Engineer: What surface of the target does this binder cover? The target is YdaS, a DNA-binding transcriptional regulator of the Cro superfamily from unclassified Sphingomonas, and the binder is a nanobody. Numbers run sequentially along each chain.
Target: MDPTSSKAAGELARAVELLGGQAAVARLVGVAQPSVWKWLRRGKHLPGEHVLKLEKALQEIGSPINRHDLRPDLYPREDHAVSHDTATMEPAR
Starting binder: DVQLQESGGGLVQAGGSLRLSCAASGSTLSDYVVGWWRQAPGKEREFVARIYGDSNTYLADSVKGRFTISIDSAENTLALQMNRLKPEDTAVYYCFALFDGPYWGQGTQVTVSS

The predicted pose of the binder on its target:
Amino acid sequence: MDPTSSKAAGELARAVELLGGQAAVARLVGVAQPSVWKWLRRGKHLPGEHVLKLEKALQEIGSPINRHDLRPDLYPREDHAVSHDTATMEPAR
Amino acid sequence: DVQLQESGGGLVQAGGSLRLSCAASGSTLSDYVVGWWRQAPGKEREFVARIYGDSNTYLADSVKGRFTISIDSAENTLALQMNRLKPEDTAVYYCFALFDGPYWGQGTQVTVSS
């Protein structure tokens, strides 16, 4: 499992900023602040057990960042059932 | 224990202004993400605005340019200044604060007549 993609790392950094910083995220998911700092280091990731709680907090502040953005390796987007062009539809189902 | 209380709602003609306030006890608002949601009858809740600290603000597209969100740190109150109100702004407005989860006020009714 490699959650180190540039996009997912950027989404986590943005989510932490939107939620009020590393201390706020630590409070929200029930960890020590150094744990959040570690998640933001190069080659690290948001642990899977915190993904849905962070998504819920983001929803409550009106952010569209979701589980598919934070850990696409754990929560892949559904592709359209009959896609026969080069465009990938956003998950809708 | 965080408690939030909205005030400032009422009836106003389209094009008018209102200022909503949300007083907080049990927590310092500027330490958390705080903001406003609204709910019109028969509709789902709609995000309106949020602020963190005194400068990290975000407003929904439907209100951008008309509404301003701010915190008065001395009074520990959250404010929503609503200008150029439209009938579609009619809703119950709820303040929220995101501490270890969301805390909500009781709501204040805003009614915009045409």
């Amino acid at each position: 499992m490699d959650p180190t993609s540039s996009k997912a790392a950027g989404e986590l950094a943005r989510a932490v900023e939107l939620l009020g910083g590393q201390a706020a995220v630590a409070r929200l998911v029930g960890v020590a602040q150094p744990s959040v700092w570690k998640w933001l280091r190069r080659g690290k990731h948001l642990p899977g057990e915190h993904v849905l709680k962070l998504e819920k907090a983001l929803q409550e502040i009106g952010s569209p960042i979701n589980r598919h953005d934070l850990r696409p390796d754990l929560y892949p987007r559904e592709d359209h059932a009959v896609s026969h062009d080069t465009a990938t539809m956003e998950p809708a189902r | 224990d965080v408690q939030l209380q909205e005030s400032g709602g009422g009836l106003v003609q389209a094009g008018g202004s209102l200022r909503l306030s949300c007083a907080a006890s049990g927590s310092t608002l500027s330490d958390y993400v705080v903001g406003w949601w609204r709910q019109a009858p028969g509709k789902e809740r709609e995000f309106v605005a949020r602020i963190y600290g005194d400068s990290n603000t975000y407003l929904a597209d439907s209100v951008k340019g008309r509404f301003t969100i701010s915190i008065d740190s001395a009074e520990n109150t959250l404010a929503l200044q609503m200008n150029r109100l439209k009938p579609e702004d009619t809703a119950v407005y709820y303040c929220f604060a995101l501490f270890d989860g969301p805390y909500w006020g009781q709501g204040t009714q805003v009614t915009v007549s045409s």

Analyst: It covers a patch made from two stretches of the target. One holds target Leu19, Gly20, Arg27 and Leu28; the other holds Glu60, Ile61 and Gly62. The patch is greasy in the middle, around Leu19, Leu28 and Ile61, with a positive charge at Arg27 and a negative one at Glu60. Binder Val33, Phe47, Arg50 and Phe96 all meet Ile61. Arg50 also hydrogen-bonds to its backbone, and Tyr52 does the same at Gly20. Tyr32 and Phe99 lie against Arg27, Leu98 against Leu28, and Trp37 and Pro102 against Glu60. Every structure and ranking here is computed; no laboratory measurement of binding supports any of them.

Engineer: Trial 1 changes two CDR3 residues of the starting design: phenylalanine 99 to arginine and proline 102 to isoleucine. Harmful or helpful to the complex?

Analyst: Harmful, by a large predicted margin, so the starting design stays the running best. Phe99 lies on target Arg27 and its backbone hydrogen-bonds there; Pro102 rests on Glu60. The variant has no trustworthy modelled placement, so its new contacts can't be read. A likely reason is that arginine 99 sets one positive charge against another at Arg27, though the pair isn't separated.

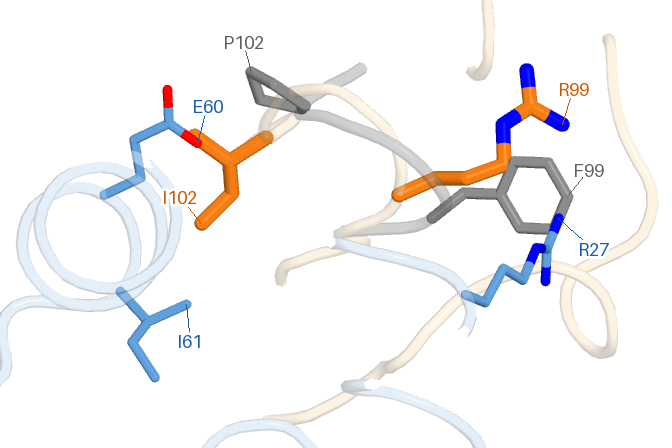
Phenylalanine 99 to arginine and proline 102 to isoleucine, with the old side chains in gray, the new ones in orange and target residues Arg27, Glu60 and Ile61 in blue. In every panel, a dashed line is a polar contact in that particular model; a bond that most other predictions lack is treated as absent in the text.

Engineer: Trial 2 substitutes arginine 50 to lysine in CDR2 and proline 102 to histidine in CDR3. How does that variant bind compared with the running best?

Analyst: Much more weakly, according to the prediction, and the starting design is kept. Arg50 packs on target Ile61 and its side chain hydrogen-bonds to that residue's backbone. Lysine keeps the positive charge but has one amine where arginine has a broad, multi-nitrogen group, so it may be a poor stand-in. The model is too uncertain to show what either new residue touches, and histidine 102 may share the blame.

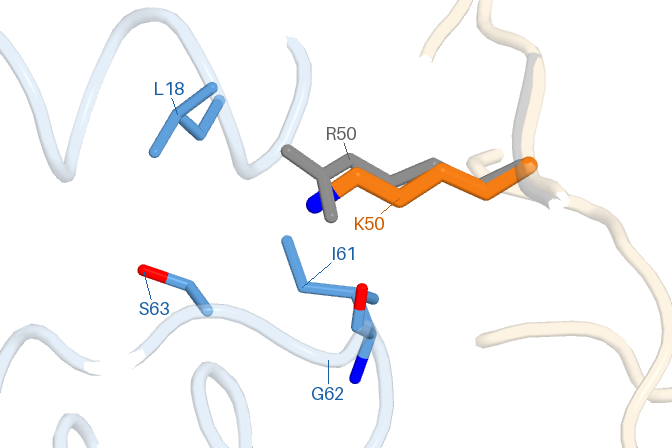
Arginine 50 to lysine, laid onto the earlier design's pose, with target residues Leu18, Ile61, Gly62 and Ser63.

Engineer: Trial 3 pairs valine 33 to glutamine in CDR1 with leucine 98 to tyrosine in CDR3. Your verdict: a help, a hindrance, or neither?

Analyst: A hindrance, and a large one in the predictions; the running best is unchanged. Val33 sits on target Leu19 and Ile61, and Leu98 on Leu28, all greasy contacts. Both replacements bring polar groups to that greasy ground, which probably costs binding. The modelled pose is unreliable, so neither substitution can be singled out.

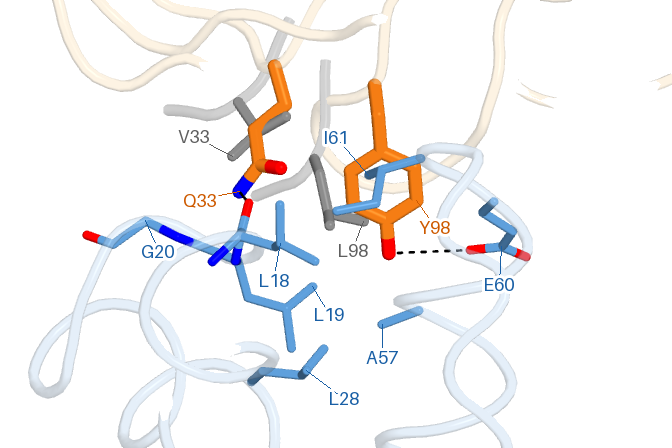
Leucine 98 to tyrosine and valine 33 to glutamine, near target residues Leu18, Leu19, Gly20, Leu28, Ala57, Glu60 and Ile61.

Engineer: In trial 4, tyrosine 32 to leucine in CDR1 comes with glycine 101 to aspartate in CDR3. Harmful or helpful?

Analyst: Harmful, predicted to rank plainly below the starting design, which carries on. Tyr32 lies against target Arg27, while Gly101 only grazes Leu28. Leucine removes an aromatic ring that can sit well beside a positive charge, which may explain part of the loss. No dependable pose emerges for the variant, and the share owed to aspartate 101 is unknown.

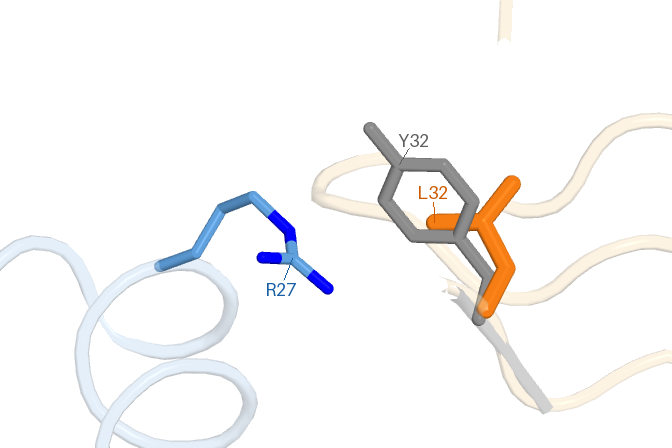
Tyrosine 32 to leucine, laid onto the earlier design's pose, with target residue Arg27.

Engineer: Trial 5 substitutes tyrosine 32 to phenylalanine and arginine 50 to histidine. How does it bind relative to the running best?

Analyst: Far more weakly, as predicted, so nothing is carried forward. Phenylalanine 32 keeps the ring beside target Arg27 and drops only the hydroxyl. Histidine 50 is the larger change: it is shorter than arginine and may not replace the contact and hydrogen bond at Ile61. That is an inference, since the two arrive together and the model leaves their contacts unresolved.

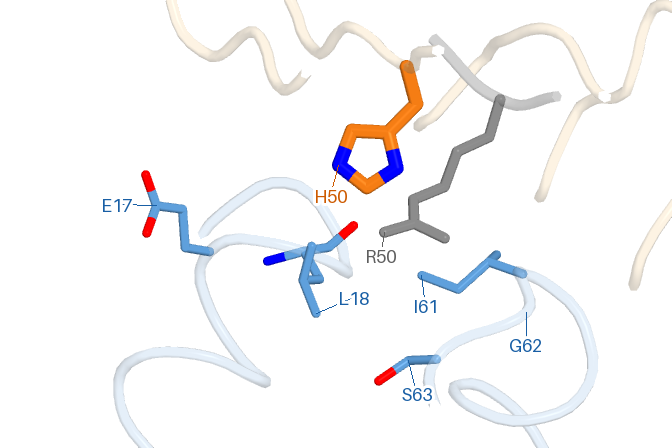
Arginine 50 to histidine, near target residues Glu17, Leu18, Ile61, Gly62 and Ser63.

Engineer: Trial 6 makes two small changes, valine 33 to isoleucine in CDR1 and asparagine 56 to aspartate in CDR2. A help, a hindrance, or neither?

Analyst: A hindrance, with a large predicted drop; the starting design remains the running best. Val33 touches target Leu19 and Ile61, and isoleucine is just as greasy but slightly bigger. Asn56 lies at the edge of the interface, lightly touching Glu17, where aspartate would put two negative charges near each other. That repulsion is one plausible cause, tight space around residue 33 another; without a firm pose, the contacts can't decide.

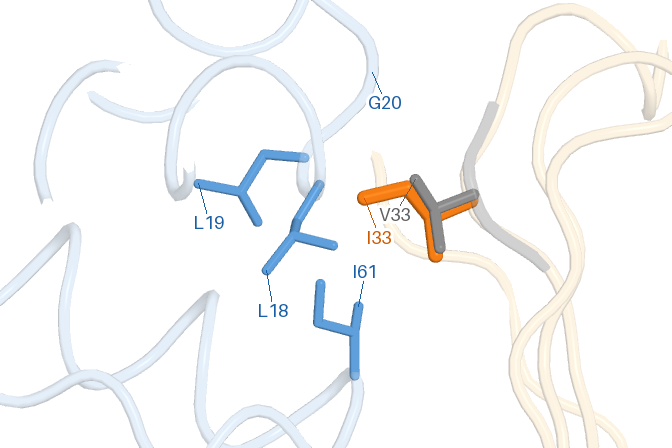
Valine 33 to isoleucine, laid onto the earlier design's pose, with target residues Leu18, Leu19, Gly20 and Ile61.

Engineer: Trial 7 combines tyrosine 32 to leucine with phenylalanine 96 to tyrosine in CDR3. Harmful or helpful?

Analyst: Harmful, and by a wide predicted margin, leaving the running best as it is. Phe96 packs on target Ile61. Tyrosine keeps the ring but adds a polar hydroxyl, which may sit badly on a greasy neighbor. Leucine 32 again gives up the ring beside Arg27, so the blame may be shared, and the uncertain model can't divide it.

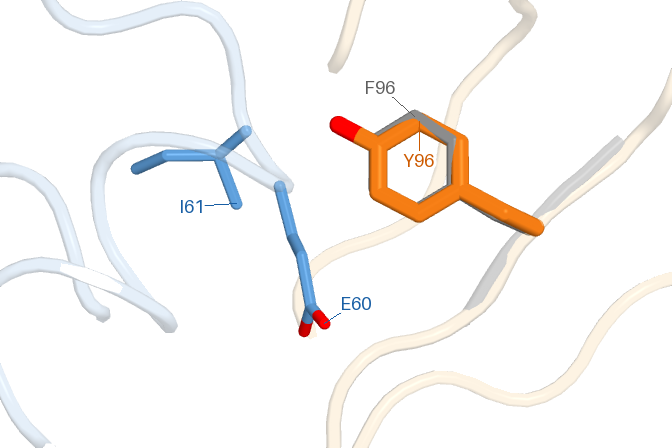
Phenylalanine 96 to tyrosine, laid onto the earlier design's pose, with target residues Glu60 and Ile61.

Engineer: Trial 8 substitutes tyrosine 52 to histidine in CDR2 and phenylalanine 99 to tryptophan in CDR3. How does this variant bind compared with the running best?

Analyst: More tightly, the predictions say, and both substitutions are carried forward in a new running best. Histidine 52 still rests on target Gly20 but loses the hydrogen bond to its backbone. Tryptophan 99 still covers Arg27, though its own backbone hydrogen bond there is gone. Elsewhere, binder Arg45 gains a salt bridge with Glu60. Tryptophan's larger aromatic surface against the charged Arg27 may outweigh the losses, but the pair is untested apart.

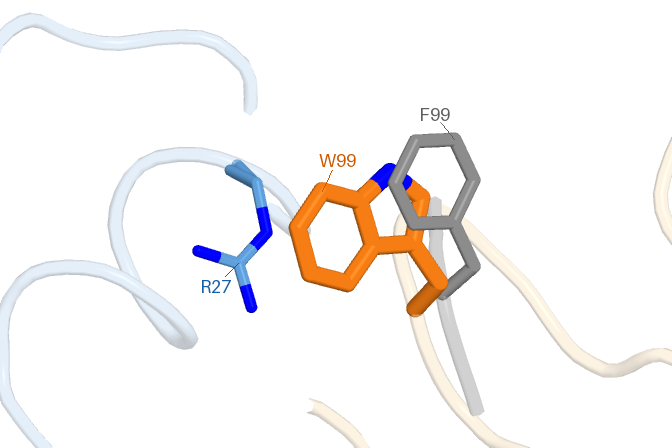
Phenylalanine 99 to tryptophan, near target residue Arg27.

Engineer: From that new running best, trial 9 changes phenylalanine 96 to tryptophan and proline 102 to leucine. Your verdict: help, hindrance, or neither?

Analyst: A hindrance, with a large predicted loss, so the trial 8 design stays. Here the contacts can be read. Tryptophan 96 still packs on target Ile61 and leucine 102 on Glu60. Their neighbors shift, however: Val33 and Leu98 both lose Ile61, while Leu98 gains Leu19 and Asp100 gains Arg27. The bulkier tryptophan may be crowding its neighbors off Ile61, though leucine 102 could contribute.

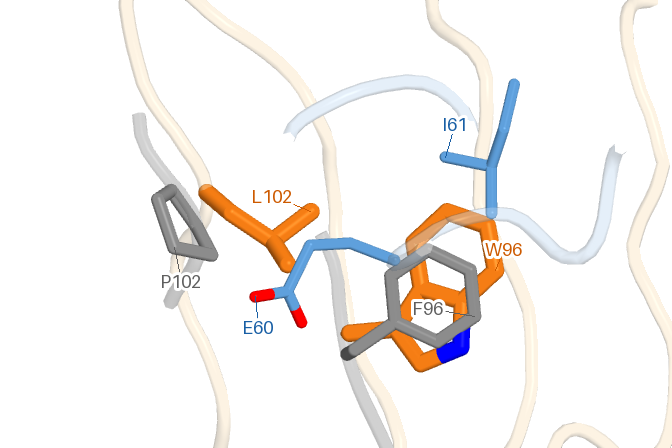
Phenylalanine 96 to tryptophan and proline 102 to leucine, near target residues Glu60 and Ile61.

Engineer: Trial 10 places two acids, valine 33 to glutamate and phenylalanine 96 to glutamate. Harmful or helpful?

Analyst: Harmful, with a severe predicted drop; the trial 8 design holds. Val33 and Phe96 both pack on target Ile61, and Val33 also on Leu19. A negative charge is costly to bury against greasy side chains, and here there are two, which likely explains the result. The modelled placement can't be trusted, so their individual costs remain unknown.

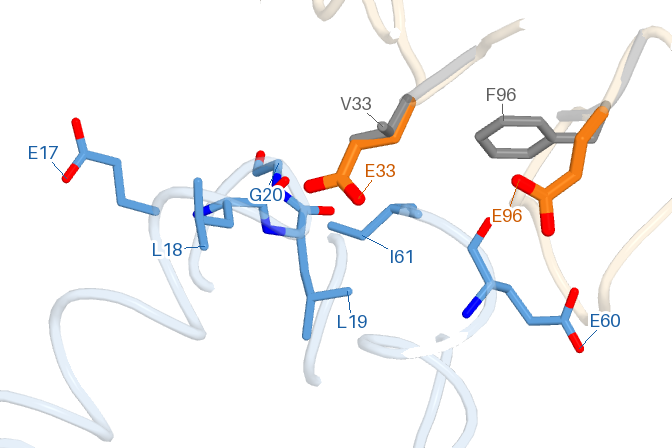
Valine 33 to glutamate and phenylalanine 96 to glutamate, laid onto the earlier design's pose, with target residues Glu17, Leu18, Leu19, Gly20, Glu60 and Ile61.

Engineer: Trial 11 substitutes arginine 50 to tyrosine and phenylalanine 96 to methionine. How does it bind against the running best?

Analyst: Much more weakly, in prediction, and neither substitution is kept. Both positions meet target Ile61. Tyrosine 50 lacks arginine's charge and its several nitrogens, while methionine 96 stays greasy but loses the flat ring. Either loss could weaken the hold on Ile61, and the unresolved model doesn't say which matters more.

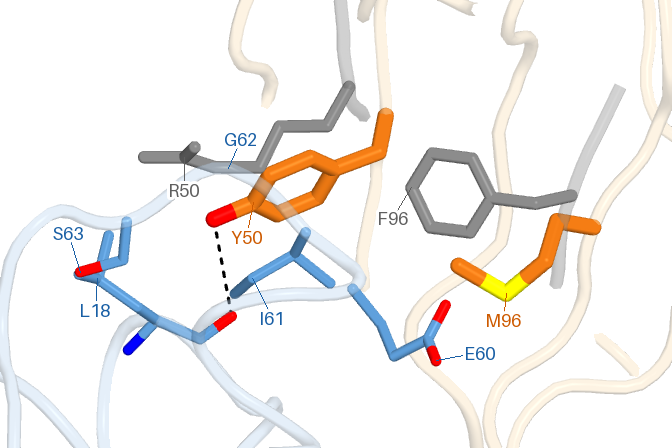
Arginine 50 to tyrosine and phenylalanine 96 to methionine, near target residues Leu18, Glu60, Ile61, Gly62 and Ser63.

Engineer: Trial 12 changes histidine 52 to tyrosine and tryptophan 99 to tyrosine. A help, a hindrance, or neither?

Analyst: A hindrance, predicted to be plainly worse, so histidine 52 and tryptophan 99 stay. Tyrosine 52 regains the hydrogen bond to the backbone of target Gly20 and still packs there. Tyrosine 99 still lies on Arg27. Its smaller ring offers less surface than tryptophan, which may be the cost, though the contacts alone don't settle it.

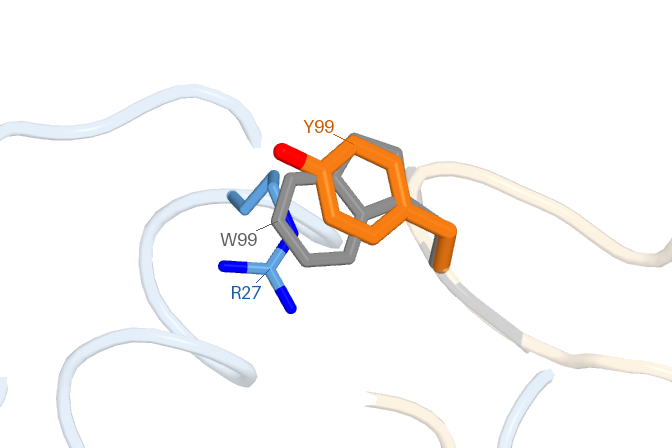
Tryptophan 99 to tyrosine, near target residue Arg27.

Engineer: Trial 13 stays in CDR3, with leucine 98 to serine and aspartate 100 to glutamate. Harmful or helpful?

Analyst: Harmful, by a large predicted margin, and the trial 8 design continues. Leu98 now packs on both target Leu28 and Ile61, whereas Asp100 only brushes Arg27 and Leu28. Serine is small and polar, so it probably leaves that greasy contact unfilled. Glutamate keeps the charge on a longer chain, and its effect can't be separated, as the model gives no reliable pose.

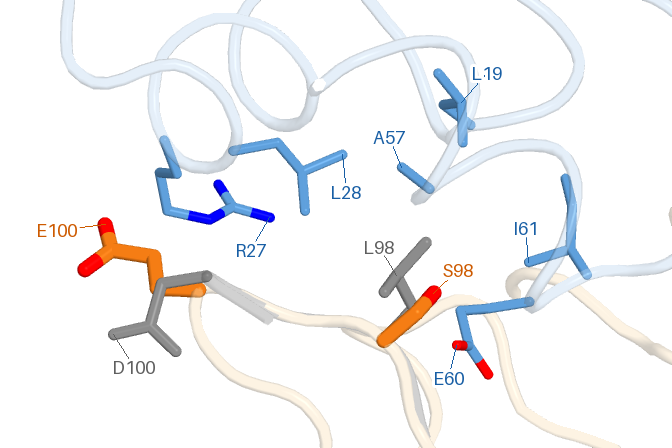
Leucine 98 to serine and aspartate 100 to glutamate, laid onto the earlier design's pose, with target residues Leu19, Arg27, Leu28, Ala57, Glu60 and Ile61.

Engineer: Trial 14 substitutes histidine 52 to serine and leucine 98 to tyrosine. How does that variant bind relative to the running best?

Analyst: Far more weakly, the predictions indicate, so the running best doesn't move. Serine 52 is much smaller than the histidine that rests on target Gly20. Tyrosine 98 brings a large ring and a hydroxyl to the place where leucine meets Leu28 and Ile61, probably a poor match in size and polarity. With the pose unsettled, the two effects stay entangled.

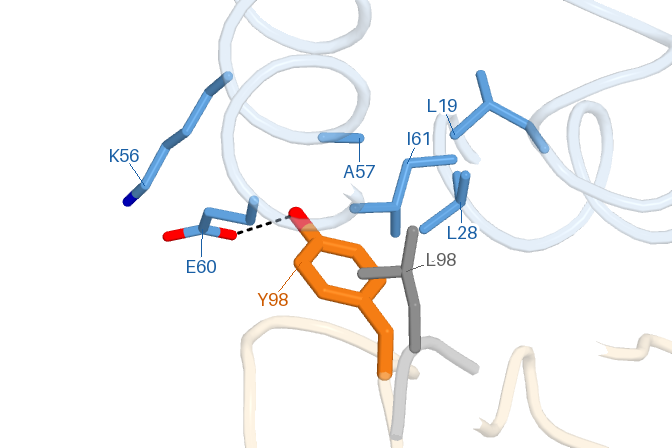
Leucine 98 to tyrosine, near target residues Leu19, Leu28, Lys56, Ala57, Glu60 and Ile61.

Engineer: Trial 15 changes neighbors at the end of CDR3, glycine 101 to arginine and proline 102 to isoleucine. Your verdict: help, hindrance, or neither?

Analyst: A help, predicted to be plainly better, and both substitutions enter the running best. Arginine 101 only grazes target Leu28, as glycine did. Isoleucine 102 still packs on Glu60, while the salt bridge between binder Arg45 and Glu60 disappears. Isoleucine's larger greasy side chain may help, but the listed contacts don't really account for the gain, and the pair shares the credit.

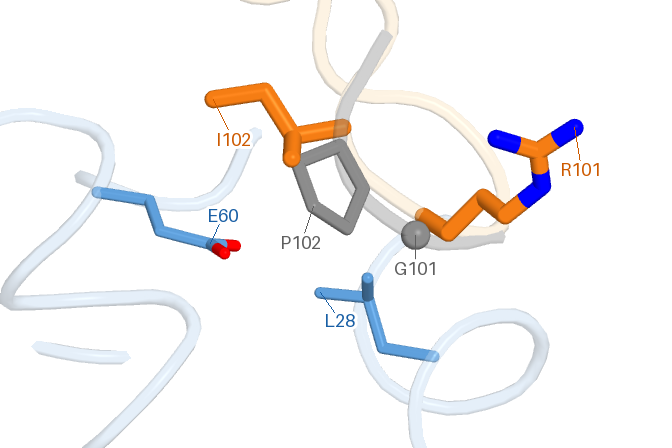
Proline 102 to isoleucine and glycine 101 to arginine, near target residues Leu28 and Glu60.

Engineer: Building on that, trial 16 substitutes leucine 29 to isoleucine in CDR1 and histidine 52 to tyrosine in CDR2. Harmful or helpful?

Analyst: Helpful, again by a plain predicted margin, and both are carried forward. Residue 29 has no steady contact with the target before or after. Tyrosine 52 keeps its place on target Gly20 and restores the hydrogen bond to that residue's backbone. The restored bond is the likelier source of the gain, though isoleucine 29 can't be ruled out as a contributor.

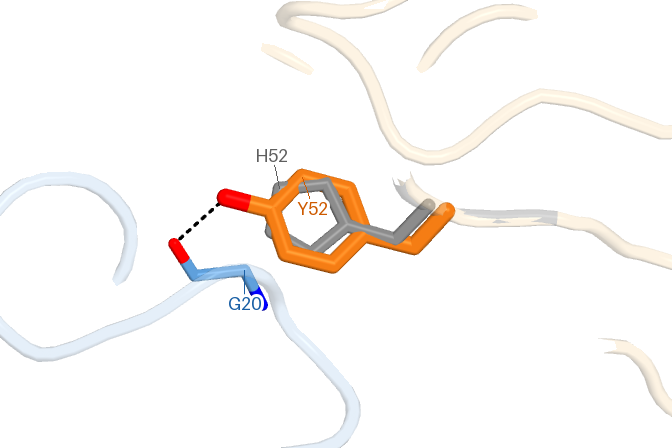
Histidine 52 to tyrosine, near target residue Gly20.

Engineer: Trial 17 changes two CDR2 residues, arginine 50 to glycine and asparagine 56 to aspartate. How does it bind compared with the running best?

Analyst: Much more weakly, by prediction, so the trial 16 design stays. Glycine has no side chain to pack on target Ile61 or hydrogen-bond to its backbone, which probably accounts for much of the loss. Aspartate 56 again brings a negative charge near Glu17 and may add to it. The model offers no dependable view of the altered interface.

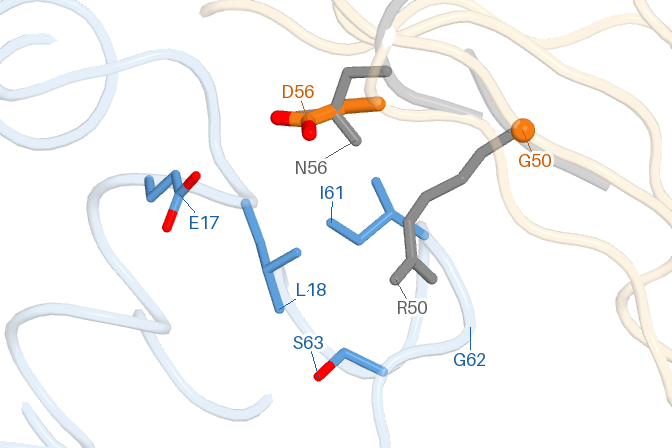
Arginine 50 to glycine and asparagine 56 to aspartate, laid onto the earlier design's pose, with target residues Glu17, Leu18, Ile61, Gly62 and Ser63.

Engineer: Trial 18 returns to the end of CDR3, with arginine 101 to lysine and isoleucine 102 to phenylalanine. A help, a hindrance, or neither?

Analyst: A hindrance, predicted to be plainly worse; arginine 101 and isoleucine 102 remain. Phenylalanine 102 reaches more of the target, packing on Ala57, Glu60 and Ile61, and the Arg45 salt bridge with Glu60 returns. But Leu98 loses both Leu28 and Ile61, and lysine 101 has no steady contact. The bulky ring may be taking Leu98's place, a poor trade.

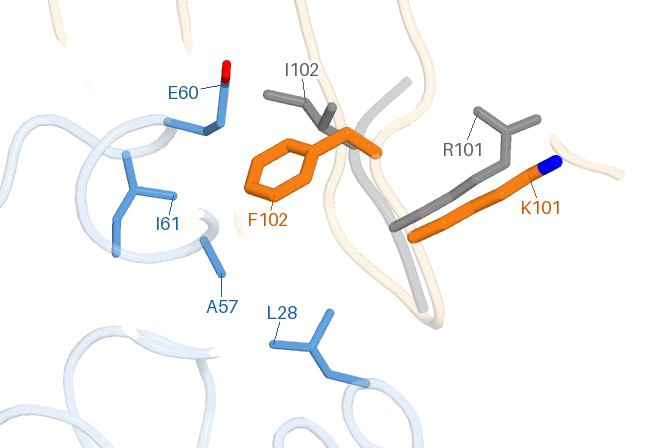
Isoleucine 102 to phenylalanine and arginine 101 to lysine, near target residues Leu28, Ala57, Glu60 and Ile61.

Engineer: Trial 19 substitutes leucine 98 to methionine and isoleucine 102 to lysine. Harmful or helpful?

Analyst: Harmful, with a large predicted loss, and the trial 16 design is still the running best. Leu98 packs on target Leu28 and Ile61, and isoleucine 102 on Glu60. Lysine's charge is opposite to that of Glu60, so simple attraction would suggest a gain, not a loss. Methionine is also greasy. With no reliable pose, the cause stays open.

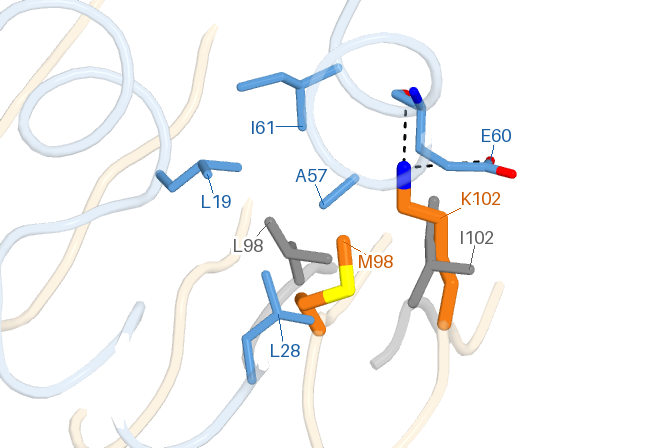
Leucine 98 to methionine and isoleucine 102 to lysine, near target residues Leu19, Leu28, Ala57, Glu60 and Ile61.

Engineer: Which design stands as the overall best, and how does it differ from the start?

Analyst: The trial 16 design, predicted to rank far better than the start. It carries isoleucine 29, tryptophan 99, arginine 101 and isoleucine 102; position 52 is back to its original tyrosine.
Final binder: DVQLQESGGGLVQAGGSLRLSCAASGSTISDYVVGWWRQAPGKEREFVARIYGDSNTYLADSVKGRFTISIDSAENTLALQMNRLKPEDTAVYYCFALWDRIYWGQGTQVTVSS

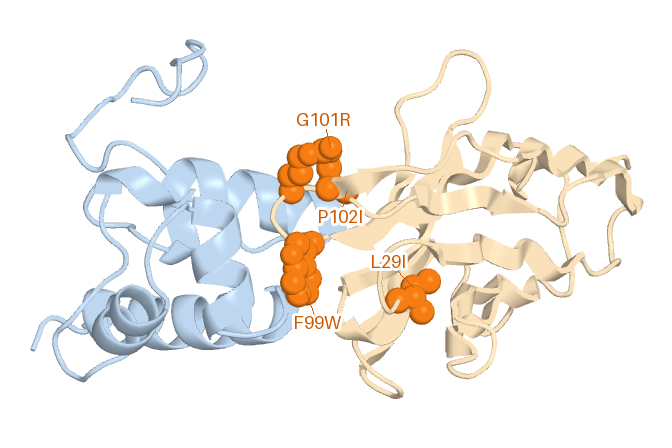
The whole final complex, with the target in pale blue, the binder in pale orange and the side chains that differ from the start as orange spheres.

Engineer: What does this target want from a binder?

Analyst: The predictions favor a greasy, closely fitted center around target Ile61. Val33, Phe96 and Leu98 serve it, and every replacement tried at those positions ranks far worse, including similar ones such as isoleucine 33 and methionine 98. All were tested in pairs, so the cost of each alone is uncertain, but polar or charged side chains look especially unwise there.

Arginine is favored at 50, where it packs on Ile61 and hydrogen-bonds to its backbone; lysine, histidine, tyrosine and glycine all accompany large predicted losses. At 52, tyrosine suits Gly20 because it adds a hydrogen bond to the contact. Against Arg27, the predictions favor a broad aromatic at 99, with tryptophan the best supported, and arginine there is best avoided.

Near Glu60, isoleucine at 102 does well beside arginine 101, yet it also appears in a failed pair with arginine 99, so its value depends on its company. A larger ring at 102 gains contacts but may cost those of Leu98. The Arg45 salt bridge with Glu60 is no reliable guide: it vanishes in one improved design and returns in a weaker one. Aspartate at 56, near Glu17, appears only in pairs that fare badly. Trp37 and Phe47 also contact the target, at Glu60 and at Ile61 and Gly62, but they are never varied, so keeping them is the cautious choice.